Trp59 gave this site its character: a broad aromatic side chain on a target strand, beside His71. Around it, the target offered three other kinds of surface. One helix carried Ala39, Gly40, Tyr43, Pro44 and Ile47, a mostly greasy strip that ended in the charged trio Arg48, Asp51 and Arg52. His27, Gly28 and Tyr29 formed a more polar corner, and a loop from Gln65 to Arg70 placed Pro68 between arginines.

The target was a bacterial PadR family transcriptional regulator, possibly a single domain of it. Proteins of this family typically bind DNA and control transcription.

Target sequence: MFTMRRPSPQTATVLRALHERGPEWSHGYELCRALGLKAGTLYPILIRLADRNLVETAWEQEVPQGRPARHLYRLSTTGATFAATLPRPVGSDPTSPFTARPVLGEAGA

The binder was an 81-residue minibinder. Its helix 1 crossed the middle of the site, helix 2 lay along the greasy strip, and an aspartate-rich loop joined the two near Arg48 and Arg52. Helix 3 ended near Ala39 and Gly40.

Starting design, the first baseline: HEIKFDSEEDYLEYAMDLVTIFILKLRALNGDDDDDDDDVVIILFRSMMRLVKDIMRDYLKKKFGISDEEFKELFSDFLPD

Backbone model:
């Protein structure tokens, strides 16, 4: 990874969000909502990450209720390795509360 | 076999998905992998979405009954000017 530049803050945010999802697929609009990014910002980031093989893409296979399939995204193995090297947000302090529940959905435990 | 959309947001996401796939396929065919093309991808995505903007507006007005002002707000929430 000797020629890769440090990702922008917005790109790092996308990588961390996908890294938290593990092997799960996400569609672009839910990432926009979860991360507070406009589509004109988020979708170009996903395209660049896919070009660099850090994100893999697929079409939704089981489309509920007659809507068109959505384009889905998750980290590749290379992307997950890269995302793991990113520094964690410094805002683990009590003064940086993020919601106690994941915005992308709830995991039953 | 008509494509159906449950909401304006589903329609807009489908349009963005198609633009995204087109750009990915185009870039794969060129084989260029330069790390300096971040601005090019942003410009290309936004330009293509603006190119199809009138088609999207006409569809949403006809299918979902939205006003021009509602479309302007919806589109600006998805894409900056």
């Amino acid at each position: 990874m000797f020629t890769m530049r440090r990702p922008s803050p917005q790109t790092a945010t996308v990588l961390r969000a996908l890294h938290e999802r593990g092997p799960e697929w996400s569609h672009g609009y839910e990432l926009c909502r979860a991360l507070g990014l406009k589509a004109g910002t988020l979708y170009p980031i996903l395209i660049r990450l896919a070009d660099r093989n850090l994100v893999e893409t697929a079409w939704e296979q089981e489309v509920p209720q007659g809507r068109p399939a959505r384009h889905l995204y998750r980290l590749s193995t290379t992307g997950a390795t890269f995302a793991a090297t990113l520094p964690r947000p410094v805002g683990s302090d009590p003064t940086s509360p993020f919601t106690a529940r994941p915005v992308l959905g709830e995991a039953g435990a | 076999h008509e494509i159906k959309f449950d909401s304006e947001e589903d329609y807009l996401e489908y349009a963005m998905d198609l633009v995204t796939i087109f750009i990915l396929k185009l870039r794969a065919l060129n084989g260029d992998d330069d790390d300096d093309d971040d601005d090019v991808v942003i410009i290309l995505f936004r330009s293509m979405m603006r190119l199809v903007k009138d088609i999207m507006r006409d569809y949403l007005k006809k299918k979902f009954g939205i006003s021009d002002e509602e479309f302007k707000e919806l589109f600006s929430d998805f894409l900056p000017d």

Every structure and binding effect described here was computed; none was measured in a laboratory.

## Glu13→Leu

Glu13 sat on helix 1 of the binder. Its side chain hydrogen-bonded to His27 and to the backbone of Tyr29, and it also lay against Arg70 of the target. The mutation replaced this acid with a greasy side chain of similar size.

Glu13→Leu, within the binding region of the binder, was predicted to disfavor binding to the target, so the baseline stayed unchanged. Leu13 still touched His27 and Tyr29, but the hydrogen bonds were gone. A new salt bridge from binder Asp36 to Arg52 did not make up the difference. The likely reason was the loss of charge and polarity in a polar corner.

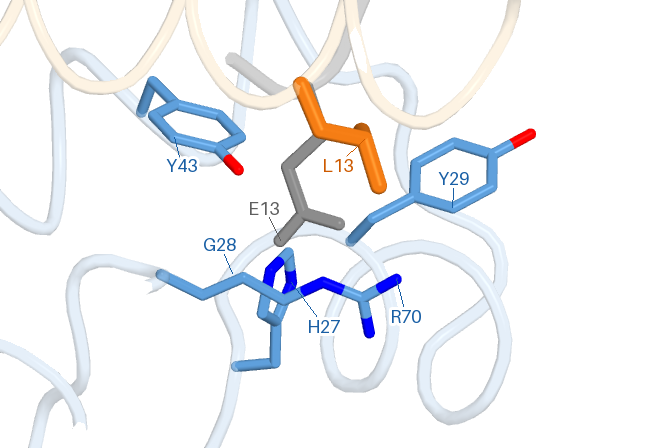
Glu13→Leu, with the old side chain in gray, the new one in orange and target residues His27, Tyr29 and Arg70 among those in blue. Only one of the repeated predictions is pictured each time, with dashes for its possible hydrogen bonds; the text follows the consensus of the predictions, so the two can differ.

## Glu13→Ala

The same glutamate, with the same polar contacts, was next cut back to a small methyl group.

For the binder in complex with the target, the Glu13→Ala variant was computed to be an affinity-reducing change, and Glu13 was kept. Ala13 touched only Tyr29. Binder Asp17 picked up a hydrogen bond to His27, yet the variant still ranked below the baseline. As with leucine, the missing acid probably mattered, since neither replacement could form its polar contacts.

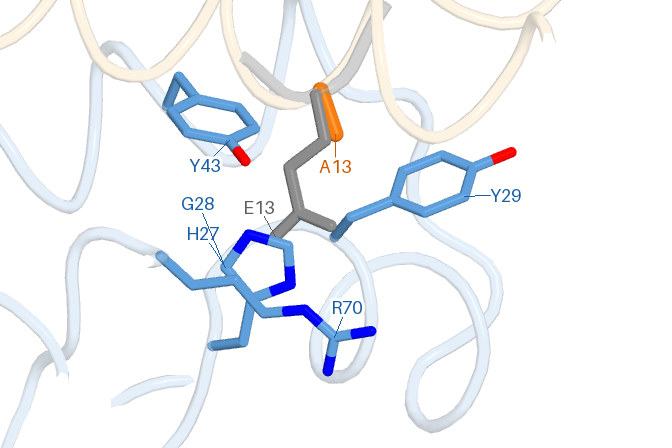
Glu13→Ala beside target residues His27, Gly28, Tyr29 and Arg70.

## Asp38→Ala

Asp38 belonged to the acidic loop between helices 1 and 2. It rested against Arg48 and formed salt bridges with Arg48 and Arg52. Alanine removed the charge.

Think of Asp38→Ala as a neutral edit for binding, as far as the prediction went; it was not carried forward. Ala38 kept some contact with Arg48 but lost both salt bridges. The neighboring aspartates may have preserved much of the general attraction to the arginines.

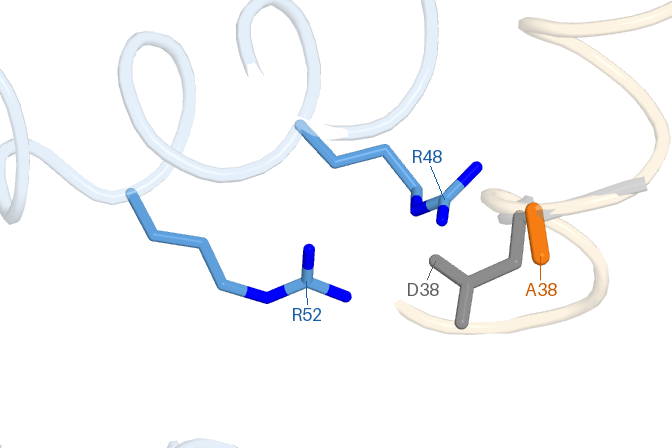
Asp38→Ala next to the target's Arg48 and Arg52.

## Asp36→Glu

Asp36, in the same loop, had no steady contact with the target. Glutamate kept its negative charge and lengthened the side chain.

This loop mutation was predicted to have a neutral influence on binding to the target, and the baseline kept Asp36. Glu36 found no steady partner either, which fits the small effect.

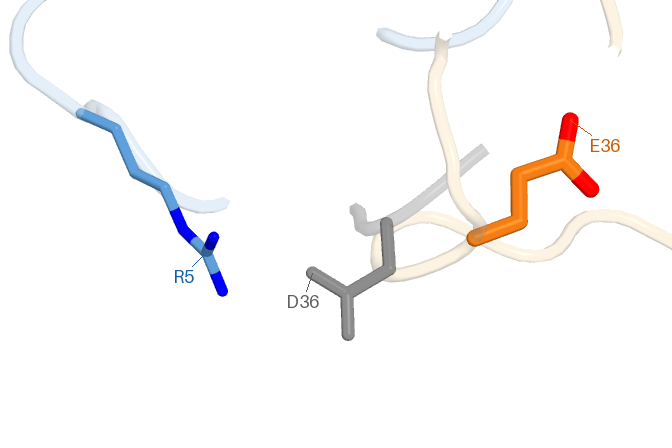
Asp36→Glu in the acidic loop, with target residue Arg5 shown.

## Tyr14→Phe

Tyr14, on helix 1, lay against Pro68 in the target's loop. Phenylalanine kept the aromatic ring and dropped only the hydroxyl.

For the binder in complex with the target, the Tyr14→Phe variant was predicted to be an affinity-neutral change; Tyr14 remained in the baseline. Phe14 held the same contact with Pro68. The hydroxyl therefore seemed dispensable, as might be expected where a ring meets a proline.

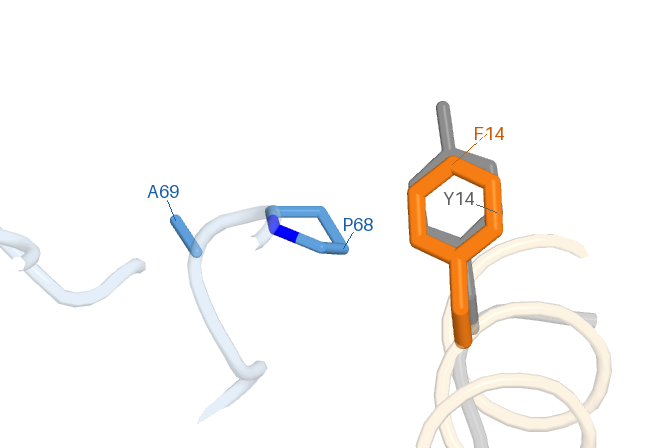
Tyr14→Phe against the target's Pro68 and Ala69.

## Asp35→Tyr

Asp35 sat in the acidic loop, making only a marginal approach to the target's Arg5. The mutation exchanged a small charged side chain for a large aromatic one.

Think of Asp35→Tyr as a neutral edit for binding in the model. The baseline did not change. Tyr35 came only marginally close to Arg52, so a larger side chain here gained no real foothold.

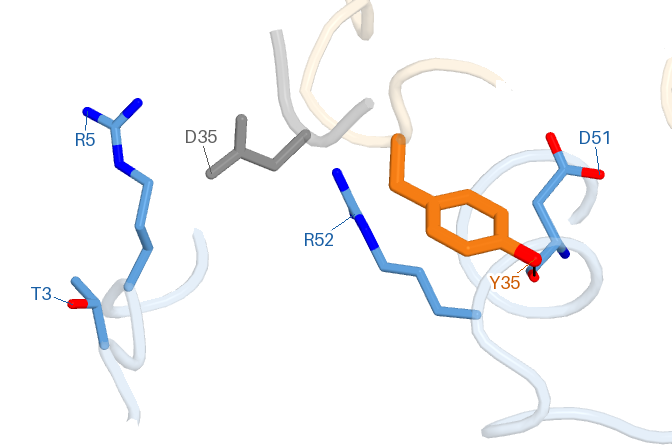
Asp35→Tyr in the loop near target residues Arg5, Asp51 and Arg52.

## Asp77→Gly

Asp77, on helix 3, made slight contact with the target's Lys38. Glycine removed its side chain entirely.

The mutation was predicted to have a neutral influence on binding to the target, and Asp77 was retained. Contact with Lys38 stayed slight. With so little contact to begin with, there was probably little to lose.

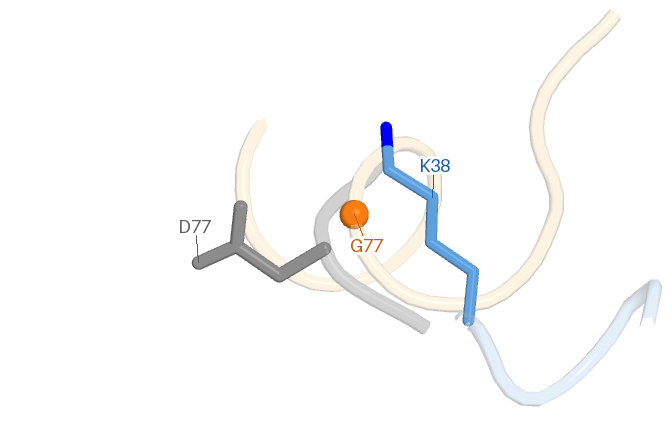
Asp77→Gly beside the target's Lys38.

## Tyr14→Val

This variant returned to Tyr14 and its contact with Pro68. Valine was greasy too, but smaller and without a ring.

For the binder in complex with the target, the Tyr14→Val variant was predicted to be a strongly affinity-reducing change, and Tyr14 stayed. The model could no longer place the binder with confidence, so its new contacts could not be read. Set beside the phenylalanine variant, this suggested that the ring, or at least its bulk, was what counted.

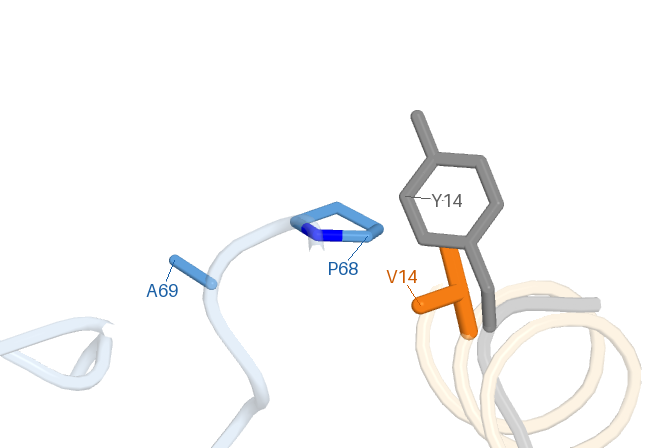
Tyr14→Val at the target's Pro68 and Ala69.

## Glu9→Asp

Glu9, on helix 1, hydrogen-bonded to Tyr29 and lay against it. Aspartate kept the acid on a side chain one carbon shorter.

Think of Glu9→Asp as a neutral edit for binding, according to the prediction; the baseline kept Glu9. Asp9 preserved both the hydrogen bond and the contact with Tyr29, so the shared acid group probably explains the tolerance.

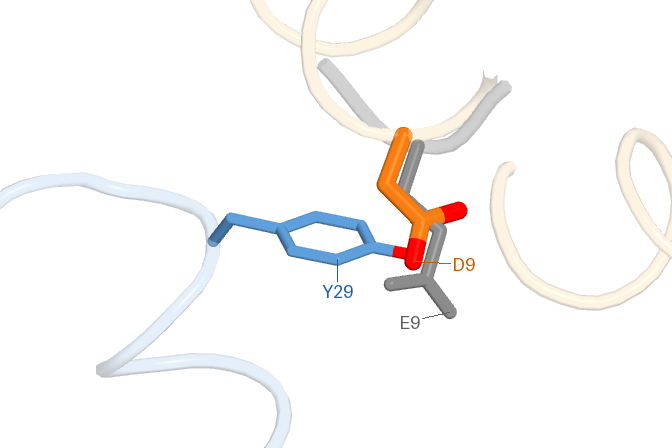
Glu9→Asp facing the target's Tyr29.

## Asp17→Lys

Asp17 sat near the center of helix 1. It nestled against Trp59 and His71, and its side chain hydrogen-bonded to the backbone of His71. Lysine reversed the charge and added length.

Asp17→Lys, within the binding region of the binder, was predicted to strongly disfavor binding to the target. It was not adopted. No trustworthy placement of the binder survived. The reversed charge may have been at fault, particularly with Arg70 in the neighborhood.

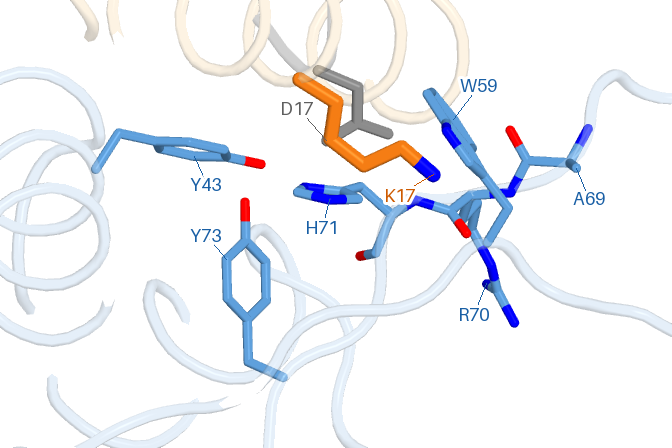
Asp17→Lys laid onto the earlier design's pose, with Trp59, Arg70 and His71 among the target residues shown.

## Asp17→Met

The same aspartate, with the same contacts to Trp59 and His71, was replaced by a long, uncharged, greasy side chain.

For the binder in complex with the target, the Asp17→Met variant was predicted to be a severely affinity-reducing change, and Asp17 stayed in place. Again the model lost its confident placement. Because methionine carried no positive charge, reversal alone could not account for both failures; loss of the small acid fit each of them.

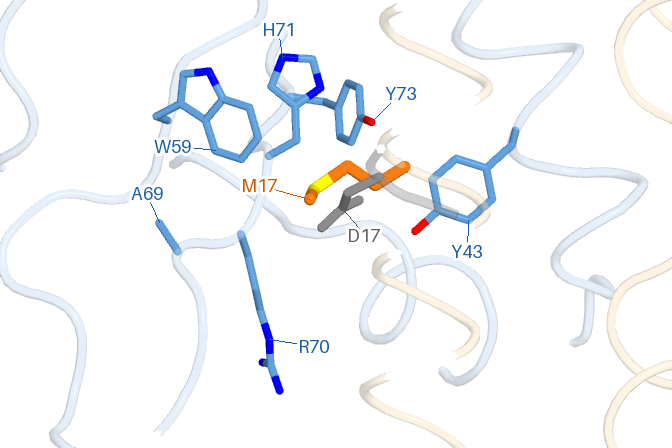
Asp17→Met near the target's Trp59, His71 and Tyr73.

## Asp35→Asn

Asp35 was still only marginally close to the target. Asparagine matched its size and removed its charge.

Think of Asp35→Asn as a neutral edit for binding, again by prediction, with no change to the baseline. Asn35 came slightly near Arg52. Elsewhere, binder Asp36 formed a salt bridge with Arg52, and Glu13 hydrogen-bonded to the backbone of Gly28. These extra contacts brought no clear predicted gain, and the contacts do not show why.

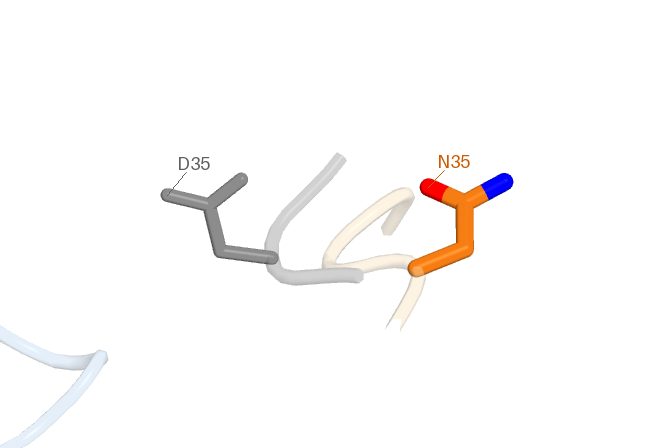
Asp35→Asn, with the old binder laid onto the new pose and no target residue close enough to be drawn.

## Met16→Gln

Met16, on helix 1, reached into the greasy strip and touched Ala39 and Tyr43. Glutamine had a similar length but carried a polar amide.

Met16→Gln, within the binding region of the binder, was predicted to strongly disfavor binding to the target, so Met16 was kept. Gln16 held on to Tyr43 but lost Ala39. A polar group facing a largely greasy surface was the likely problem.

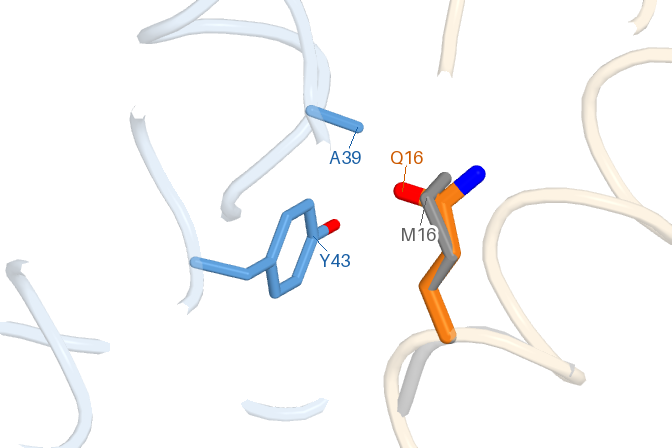
Met16→Gln at the target's Ala39 and Tyr43.

## Arg27→Glu

Arg27, toward the end of helix 1, formed a salt bridge with the target's Asp51. Glutamate reversed its charge.

For the binder in complex with the target, the Arg27→Glu variant was predicted to be an affinity-neutral change, and the baseline kept Arg27. The salt bridge gave way to two like charges close together, which would ordinarily be expected to hurt. The contacts do not explain why the predicted cost was so small.

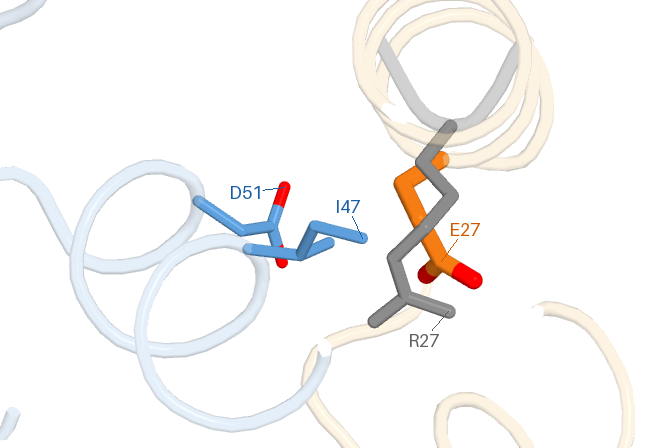
Arg27→Glu near the target's Ile47 and Asp51.

## Phe78→Ile

Phe78, on helix 3, lay against Tyr29 and Ala39, while its backbone hydrogen-bonded to those of Ala39 and Gly40. Isoleucine stayed greasy but was smaller and had no ring.

Think of Phe78→Ile as an upgrade to binding, in the model's estimate. It was carried forward, and the baseline now held Ile78. The side-chain contacts were lost, and only the backbone bond to Gly40 remained. Elsewhere, Met16 reached Tyr29, Leu24 touched Asp51, and Glu13 hydrogen-bonded to the backbone of Gly28, while Phe45 let go of Gly40. The smaller side chain may have made room for Met16 at Tyr29.

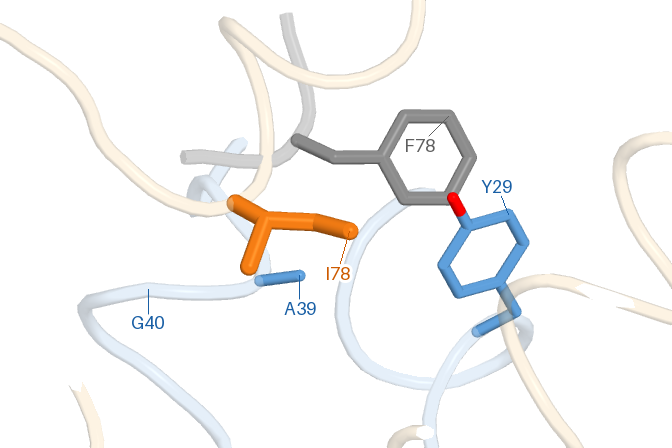
Phe78→Ile by the target's Tyr29, Ala39 and Gly40.

## Asp35→Glu

In the new baseline, Asp35 had no steady contact with the target. Glutamate kept the charge and extended the reach.

This loop mutation was predicted to have a neutral influence on binding to the target and was not carried forward. Glu35 came only marginally near Arg52, and binder Lys4 settled against Gly66. Like the tyrosine and asparagine before it, glutamate found little to hold at this position.

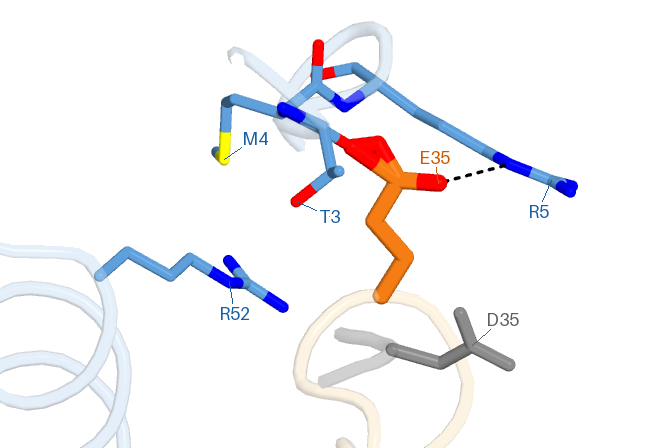
Asp35→Glu in the loop near target residues Arg5 and Arg52.

## Asp17→Trp

Asp17 still lay against Trp59 and His71 and hydrogen-bonded to the backbone of His71. Tryptophan offered a large aromatic surface in place of the acid.

For the binder in complex with the target, the Asp17→Trp variant was predicted to be a drastically affinity-reducing change, and the baseline kept Asp17. Confidence in the binder's placement was lost once more. Lysine, methionine and tryptophan shared two features, a missing acid and greater bulk, and either could have been responsible.

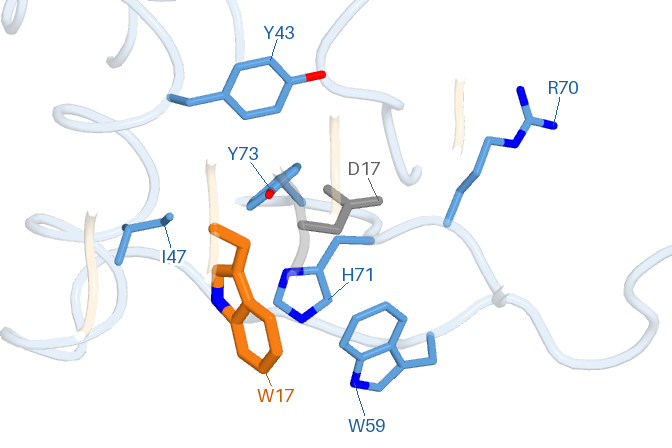
Asp17→Trp around the target's Trp59, Arg70 and His71.

## Val41→Ile

Val41, on helix 2, touched Pro44, Ile47 and Arg48. Isoleucine added one carbon to an already greasy side chain.

Think of Val41→Ile as an upgrade to binding, by prediction. It was carried forward alongside Ile78. Ile41 kept Ile47 and Arg48 but lost Pro44. Farther away, Tyr14 and Leu18 reached Trp59 and Tyr11 reached Pro68, while Ile3 and Phe5 left Pro68. The added greasy surface may have suited Ile47, though the contacts do not show how this was linked to the distant shifts.

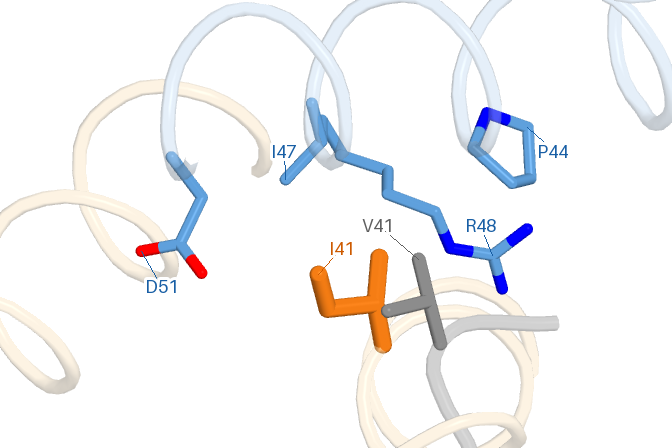
Val41→Ile along the target's Pro44, Ile47 and Arg48.

## What this target wants from a binder

The best design carried two mutations, Phe78→Ile and Val41→Ile, and was predicted to bind far better than the starting design.

Best design: HEIKFDSEEDYLEYAMDLVTIFILKLRALNGDDDDDDDDVIIILFRSMMRLVKDIMRDYLKKKFGISDEEFKELFSDILPD

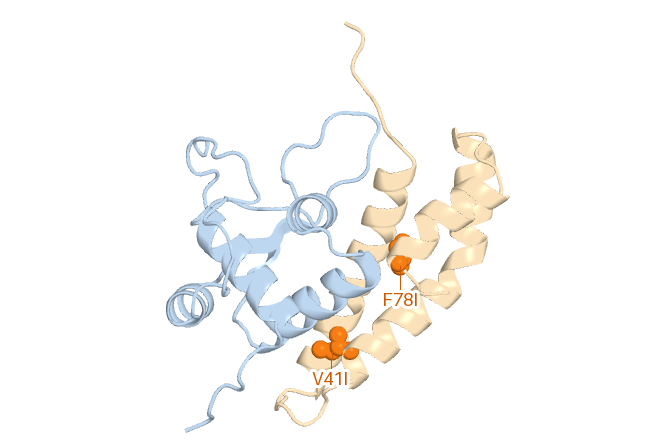
The whole final complex, with the target in pale blue, the binder in pale orange and the side chains that differ from the start, Ile41 and Ile78, as orange spheres.

Helix 1 carried most of the interface. The predictions favored keeping Asp17 beside Trp59 and His71, and avoiding lysine, methionine or tryptophan there. They favored an acid at position 13 for the polar corner of His27, Gly28 and Tyr29, where leucine and alanine both fell short. At position 14 they favored an aromatic ring against Pro68: tyrosine and phenylalanine were equivalent, and valine was not. Position 16 called for a greasy side chain against Ala39 and Tyr43, with glutamine a poor substitute.

On helix 2, isoleucine was preferred to valine at position 41, beside Ile47. On helix 3, isoleucine was preferred to phenylalanine at position 78, a reminder that losing direct contacts need not lower a prediction.

Other positions looked permissive. Glu9 could become aspartate, and the changes tried at positions 35, 36, 38 and 77 made little predicted difference, although position 77 was tested only before the two improvements. In the final model, Asp77 hydrogen-bonded to the backbone of Ala39, so its earlier tolerance may not hold. Arg27 also tolerated a charge reversal near Asp51, for reasons that remained unclear. Asp37 still sat near Asp51 with the same charge, a blemish that no variant addressed.

Overall, the predictions favor well-placed acids at positions 13 and 17, an aromatic ring against Pro68, and compact greasy side chains along the Ala39 to Ile47 strip. They give little reason to expect much from reworking the acidic loop.